The target is a bacterial DUF5655 domain-containing protein.

Target sequence: MNNPNVDEFLSSLKTFLKNYLTQYKIDFLIKTPKSLKANIHLNEKFFIAVRYNARNGRMDFSLIQDNKRIFGYDNLKEWHYHPYKNPSEHISCDKPSTDKILYEIKKVFEAAK

Starting antibody Fv, numbered sequentially along each chain: VH: QVQLQESGPGLVKPSETLSLTCTVSGFSVRGYPLHWVRQAPGKGLEWLGVILASGITVYNTPFTSRLTISVDTSKNQFSLKLSSVTAADTAVYYCARDNIGYFDHWGQGTLVTVSS VL: EIVLTQSPDFQSVTPKEKVTITCRASQSVDKLLHWYQQKPDQSPKLLIKHASTLQSGIPSRFSGSGSGTDFTLTINSLEAEDAATYYCQQGFYEPFTFGQGTKLEIK

Folding the sequences together gives this model.
């Protein structure tokens, strides 16, 4: 499968956000046809940092609390996640769907807020 | 092929700890939220708790002081410990895989009887 | 806690008839309401996810509808093998909850 372009990725992302988050505001830091950096603000203390590179399929979804990553998934080298109790740790995992990533982030957000 | 299978003793004495293990195959135990659900004989389904891929556990309110759910990634298993059991804890215990809020796969269930 | 109330608790139905089972949530669960079938001595089996999406391998005579607080499971032409207990379940808020069940018999 070819990597989606940023517009396709973002459209899919927004659909998933509506399914799992009741309130959010997207702040775009970089948005080109091939590169996305966005912060999805959940409230004053929490946001999801989304990074996507359509050229190589690199993705990073990080839940940030008070400027510190507390949970996330990324595919640098291979798919892995950063567990809530020890976020500097890398735990290998199978490729997650975006729905799964956002569902897990919602659960961590609800537990941490 | 996704499979979950419960194992553990079928008989537990009152006041002791009920301990069950769910062995999963076809997916990583750390790849999905994993739940315990029970069903007393002739009764409905009762949600006990979950362990998330993040490592967070959430327990149903009546069980918060007695229930522990943990994972053993090396064995691809997750487990349930329920302390201080009584006859009211007699039930079929199921492990189940959470696929975004619904349970797409269940274990076969194991009956645990709490009796002297 | 979100309470799910099913109706009816029990129904005896003639084959080929249409059966409707309702589930009412004590507060909105959006579309995150799911339906299971459970036969005696078996695990629950997923029928419908997200209110209306039929699970792979489930006969098309099963359908679901609803959003918010009011949900319906429909069996359009009942077959003998559909005799079972049916549960609704929400997974929007923790704790996850189930309806009390609807036992369906064939006459």
């Amino acid at each position: 499968m070819n990597n989606p372009n940023v517009d396709e990725f973002l459209s899919s992302l927004k659909t998933f956000l509506k399914n799992y988050l009741t309130q959010y505001k997207i702040d775009f830091l970089i948005k080109t046809p091939k590169s996305l950096k966005a912060n999805i603000h959940l409230n004053e203390k929490f946001f999801i940092a989304v990074r996507y590179n359509a050229r190589n399929g690199r993705m990073d979804f990080s839940l940030i609390q008070d400027n510190k990553r507390i949970f996330g998934y990324d595919n640098l080298k291979e798919w892995h996640y950063h567990p809530y109790k020890n976020p500097s740790e890398h735990i290998s995992c199978d490729k997650p769907s975006t729905d799964k990533i956002l569902y897990e982030i919602k659960k961590v957000f609800e537990a941490a807020k | 092929q996704v499979q979950l299978q419960e194992s553990g003793p079928g008989l537990v004495k009152p006041s002791e700890t009920l301990s069950l293990t769910c062995t999963v195959s076809g997916f990583s135990v750390r790849g999905y939220p994993l739940h315990w659900v029970r069903q007393a004989p002739g009764k409905g389904l009762e949600w006990l708790g979950v362990i998330l891929a993040s490592g967070i556990t959430v327990y149903n309110t009546p069980f918060t002081s007695r229930l522990t759910i943990s994972v053993d990634t090396s064995k691809n298993q997750f487990s349930l410990k329920l302390s201080s059991v009584t006859a009211a804890d007699t039930a079929v215990y199921y492990c189940a895989r959470d696929n975004i809020g619904y349970f797409d796969h269940w274990g076969q269930g194991t009956l645990v009887t709490v009796s002297s | 806690e979100i309470v799910l109330t099913q109706s009816p608790d029990f129904q005896s139905v003639t084959p080929k008839e249409k059966v409707t089972i309702t589930c009412r949530a004590s507060q909105s669960v959006d579309k995150l309401l799911h339906w299971y079938q459970q036969k005696p001595d078996q695990s629950p089996k997923l029928l419908i996810k997200h209110a209306s999406t039929l699970q792979s391998g489930i006969p098309s005579r099963f359908s679901g509808s609803g959003s918010g607080t009011d949900f319906t499971l429909t069996i359009n032409s009942l077959e003998a093998e559909d005799a079972a207990t049916y549960y609704c379940q929400q997974g929007f808020y923790e704790p996850f909850t189930f309806g009390q069940g609807t036992k369906l018999e064939i006459k």

None of these binders has been made or assayed, and all structures and effects on binding are predictions.

The first variant carries heavy-chain I100K, replacing a CDR-H3 isoleucine that rests against target Y20, D99 and Y103. The change seems to hurt predicted binding severely, and the starting design remains the parent. The variant cannot be placed reliably on the target, so its contacts are unknown. Lysine probably sacrifices compact hydrophobic packing and brings a charge where it is hard to solvate.

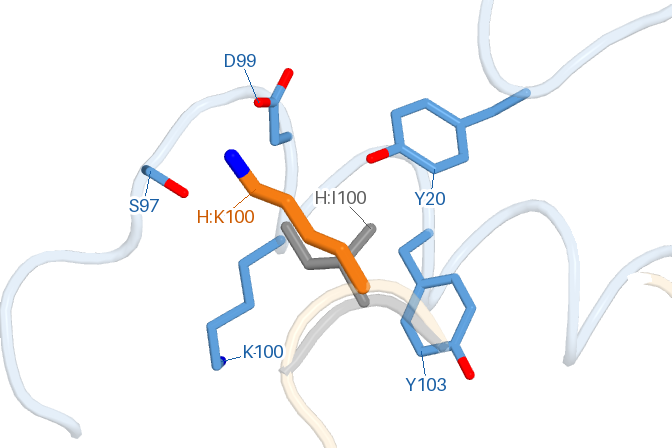
Heavy-chain I100K is laid onto the parent's pose, with the old side chain in gray, the new one in orange, and target residues including Y20, D99 and Y103 in blue. Here and below, any dashes link polar atoms that lie close in one sampled model; only those that persist from model to model count as bonds in the text.

Light-chain E94N replaces a CDR-L3 glutamate that lies against target K107 and forms a salt bridge with it. Relative to the parent, the replacement is predicted to favor complex formation, and this variant becomes the parent. The asparagine only grazes target K107 and E110, but the backbone of light-chain G91 gains a hydrogen bond to K107. The shorter, neutral side chain may free the lysine to settle against the loop backbone, an arrangement that can be worth more than an exposed salt bridge.

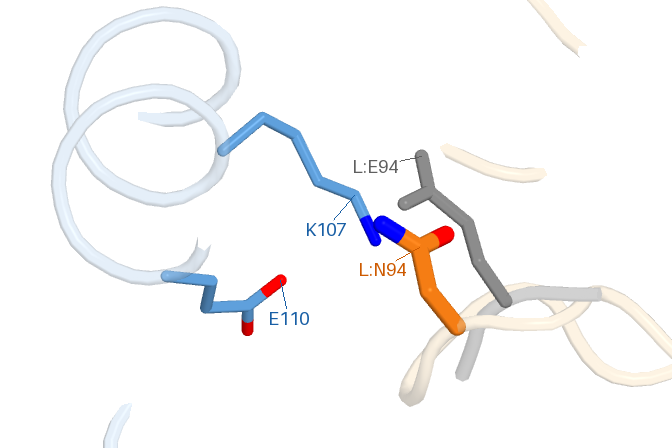
Light-chain E94N is shown with target K107 and E110.

In CDR-L1, light-chain L32D substitutes an acid for a leucine that contacts target Y20. The computed verdict is that it strongly destabilizes binding, and it is discarded. No dependable pose emerges, but a short, charged side chain is plausibly a poor substitute for nonpolar surface beside an aromatic ring.

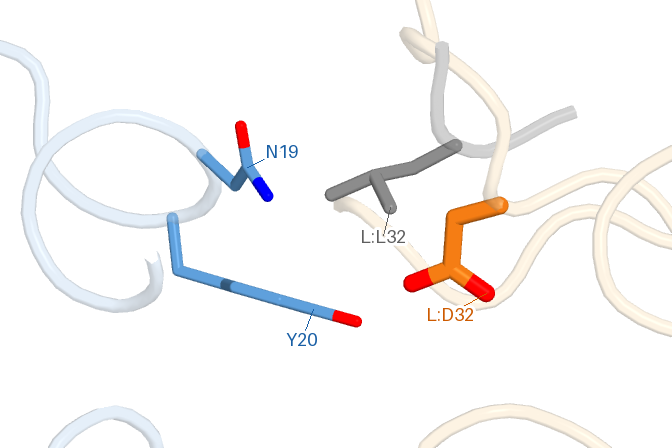
Light-chain L32D is shown with target N19 and Y20.

Heavy-chain D98V alters a CDR-H3 aspartate that both touches target Y103 and hydrogen-bonds to it. The modelled interface is likely far worse than that of the parent, which is retained. Although the new geometry is uncertain, a valine side chain cannot form a hydrogen bond, and the tyrosine presumably loses a polar partner.

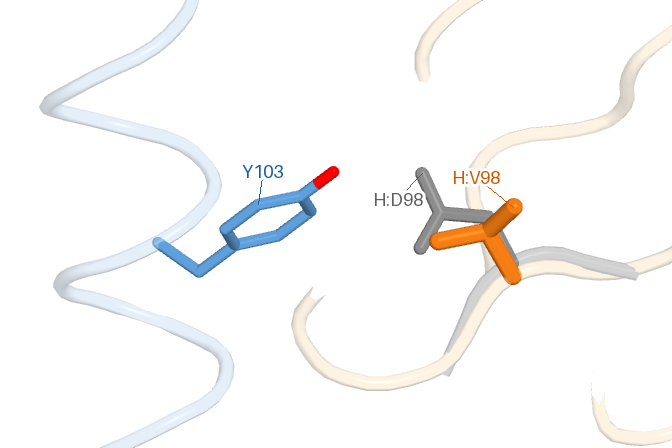
Heavy-chain D98V is laid onto the parent's pose beside target Y103.

Light-chain G91I adds a branched side chain to the CDR-L3 glycine whose backbone now bonds to target K107. Predicted binding deteriorates sharply, so the glycine stays. The model offers no trustworthy arrangement of the complex. The added bulk may crowd the interface or distort the loop that presents this backbone.

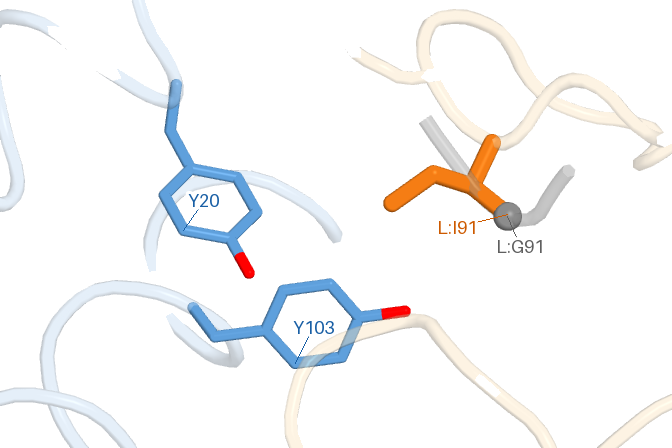
Light-chain G91I is shown with target Y20 and Y103.

Light-chain G91N places a polar side chain at the same point of backbone contact with target K107. This change also seems to hurt greatly in the prediction, and the parent is unchanged. Again the pose is unresolved. Since polar and nonpolar replacements fare alike, the position probably depends on the small size or conformational freedom of glycine.

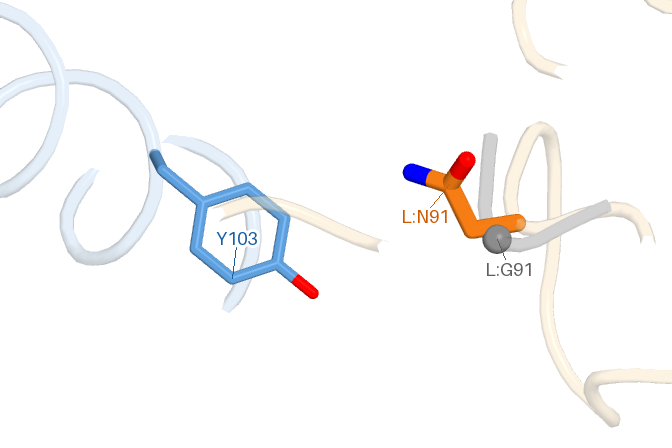
Light-chain G91N is shown with target Y103.

Heavy-chain I100E returns to the isoleucine, which in the current parent contacts target Y20, D99, K100 and Y103. The replacement is expected to disfavor complex formation strongly and is not kept. With no reliable structure, repulsion from target D99 is only a possibility, and it would not explain the lysine result. The simpler inference is that this site needs nonpolar packing and suits neither charge.

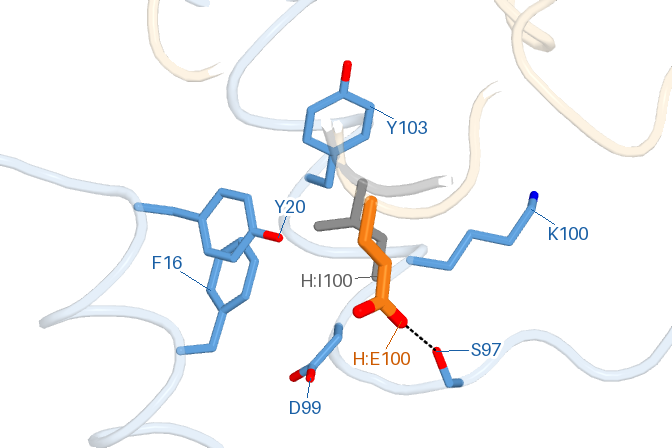
Heavy-chain I100E is shown among target residues including Y20, D99, K100 and Y103.

Light-chain L32Y exchanges the leucine beside target Y20 for an aromatic residue. The replacement is computed to be roughly neutral for binding, and leucine is retained. The tyrosine still lies against Y20, while heavy-chain L52 picks up a contact with target V108. A ring apparently serves about as well as leucine here, with no clear return on its extra size.

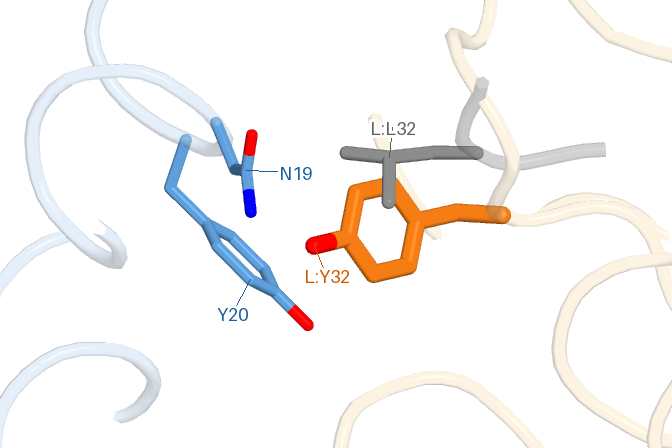
Light-chain L32Y is shown with target N19 and Y20.

In CDR-H2, heavy-chain S54T adds a methyl group to a serine that touches target F71 and shares a backbone-to-backbone hydrogen bond with target Y84. The predicted interface is likely about equal to that of the parent, which stands. Threonine packs against target F71, Y84 and V108, but the hydrogen bond is absent. Elsewhere, heavy-chain L52 meets target V108 and light-chain F96 meets target K107, while heavy-chain I56 leaves target A111. These gains and losses may simply cancel.

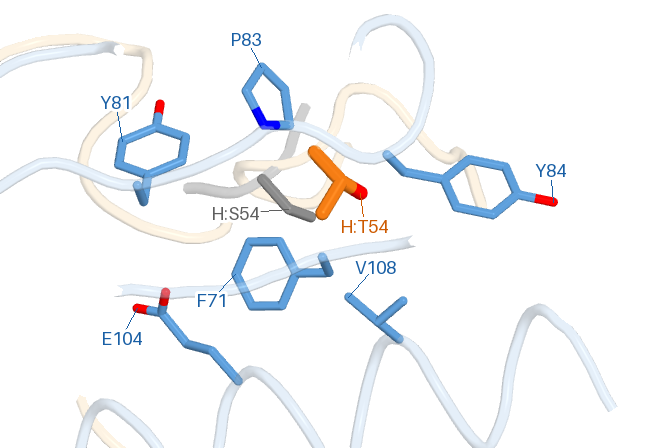
Heavy-chain S54T is shown among target residues including F71, Y84 and V108.

Light-chain L32V shortens the leucine that rests on target Y20. Predicted binding holds about steady, and the replacement is not carried forward. Valine preserves the contact. Taken with the tyrosine and aspartate variants, this suggests that the position accepts a range of sizes, provided that the side chain offers Y20 some nonpolar surface.

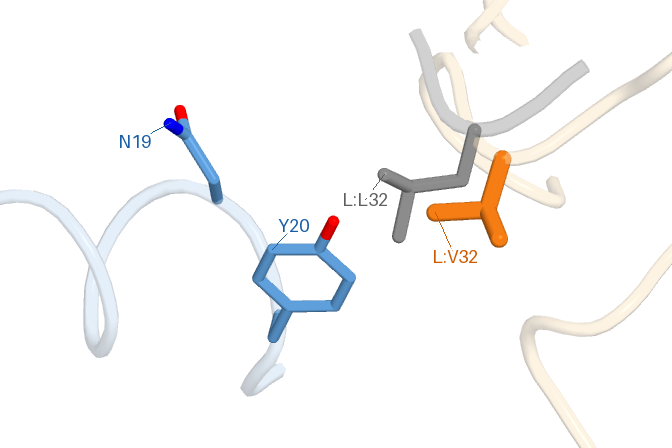
Light-chain L32V is shown with target N19 and Y20.

Heavy-chain D98E lengthens the acid that hydrogen-bonds to target Y103 by one methylene group. The change seems to do great harm to modelled binding, and aspartate remains. No credible pose is available to inspect. Because valine removes the carboxylate and glutamate retains it, yet both fare poorly, the site probably requires a polar group at just the reach of aspartate.

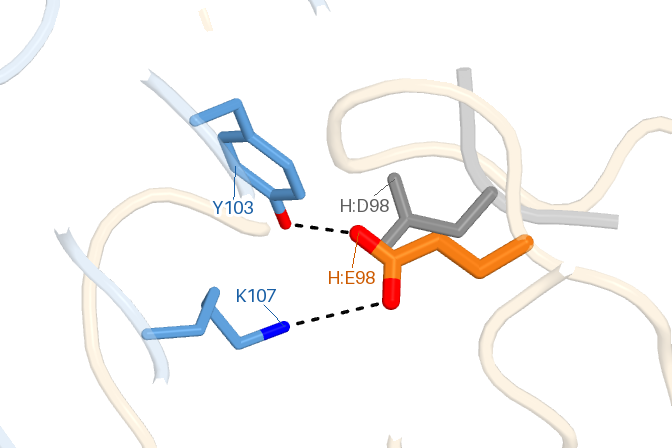
Heavy-chain D98E is shown with target Y103 and K107.

Heavy-chain I100P puts a cyclic residue in place of the isoleucine lying among target Y20, D99, K100 and Y103. Relative to the parent, it is predicted to disfavor complex formation heavily, and it is set aside. Its contacts cannot be assigned with confidence. Proline is uncharged but has less reach and constrains the backbone, so the three replacements together suggest that shape matters here as well as nonpolar character.

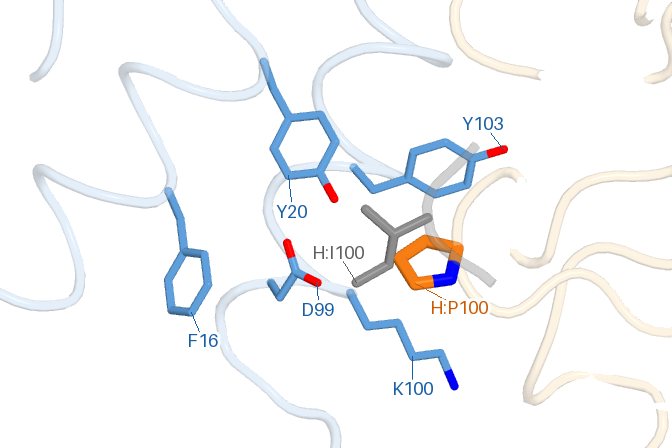
Heavy-chain I100P is shown with target F16, Y20, D99, K100 and Y103.

Heavy-chain A53L enlarges a CDR-H2 alanine that makes backbone hydrogen bonds to target Y81 and E104. The computed verdict is that it stabilizes binding, and the variant becomes the parent. Leucine keeps the bond to Y81, loses the one to E104, and packs against target F71, Y81 and E104. New contacts also join heavy-chain S54 to target Y84, light-chain F92 to target K106, and light-chain F96 to target K107, although heavy-chain I56 parts from target V108. The larger side chain probably fills space beside the aromatic rings that alanine leaves empty.

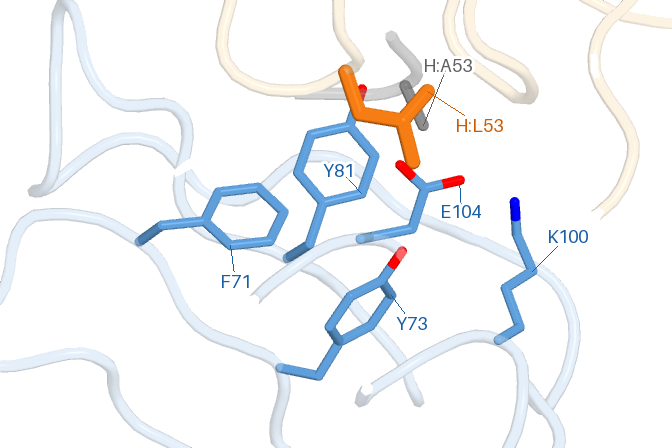
Heavy-chain A53L is shown among target residues including F71, Y81 and E104.

Light-chain D30I replaces a CDR-L1 aspartate that only brushes target K18 and N19. The modelled interface is likely better than that of the parent, and the replacement is carried forward. Isoleucine now sits against N19. The aspartate apparently gains little from the nearby lysine, whereas a branched nonpolar residue can make closer contact without the cost of desolvating a charge.

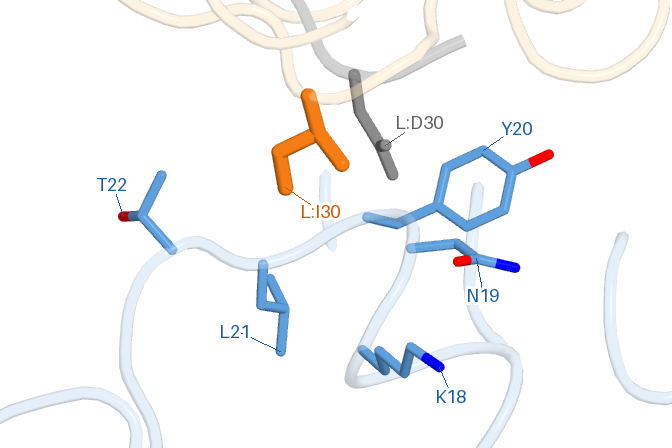
Light-chain D30I is shown with target K18, N19, Y20, L21 and T22.

Heavy-chain Y32R changes a CDR-H1 tyrosine in marginal contact with target K100. Predicted binding deteriorates, and the tyrosine is kept. The arginine brings its positive charge close to that lysine, making electrostatic repulsion the likely cause.

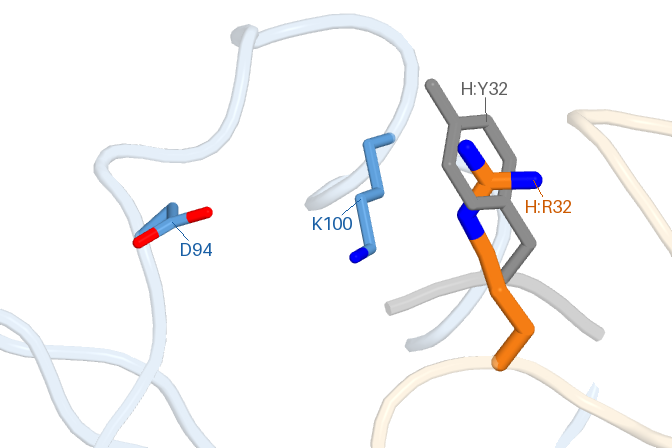
Heavy-chain Y32R is shown with target D94 and K100.

The best design overall is heavy-chain A53L + light-chain D30I + light-chain E94N. It is predicted to bind far better than the starting design, although its interface is modelled with only moderate confidence.

Final design: VH: QVQLQESGPGLVKPSETLSLTCTVSGFSVRGYPLHWVRQAPGKGLEWLGVILLSGITVYNTPFTSRLTISVDTSKNQFSLKLSSVTAADTAVYYCARDNIGYFDHWGQGTLVTVSS VL: EIVLTQSPDFQSVTPKEKVTITCRASQSVIKLLHWYQQKPDQSPKLLIKHASTLQSGIPSRFSGSGSGTDFTLTINSLEAEDAATYYCQQGFYNPFTFGQGTKLEIK

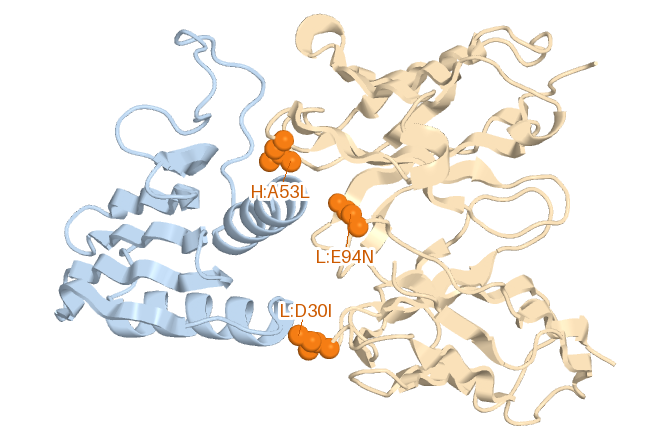
The whole final complex is shown with the target in pale blue, the binder in pale orange, and the side chains that differ from the start as orange spheres.

The predictions favor a binder anchored on target Y20, Y103 and K107. In CDR-H3, this means the branched hydrophobic side chain of heavy-chain I100 against both tyrosines, with the short acid of heavy-chain D98 and the backbone of heavy-chain G101 hydrogen-bonded to Y103. In CDR-L3, it means glycine at light-chain position 91 and neutral asparagine in preference to glutamate at 94, leaving target K107 held by the backbone of light-chain G91 and F92 and the ring of light-chain F96.

Around this core, the predictions favor nonpolar packing, with leucine at heavy-chain position 53, which in the final model rests on target E104, and isoleucine at light-chain position 30 against target N19. Light-chain position 32 accepts leucine, valine or tyrosine, and heavy-chain position 54 accepts serine or threonine. The models argue against a charge or proline at heavy-chain position 100, a longer acid or a nonpolar residue at heavy-chain 98, added bulk at light-chain 91, an acid at light-chain 32, and a positive charge at heavy-chain 32 beside target K100.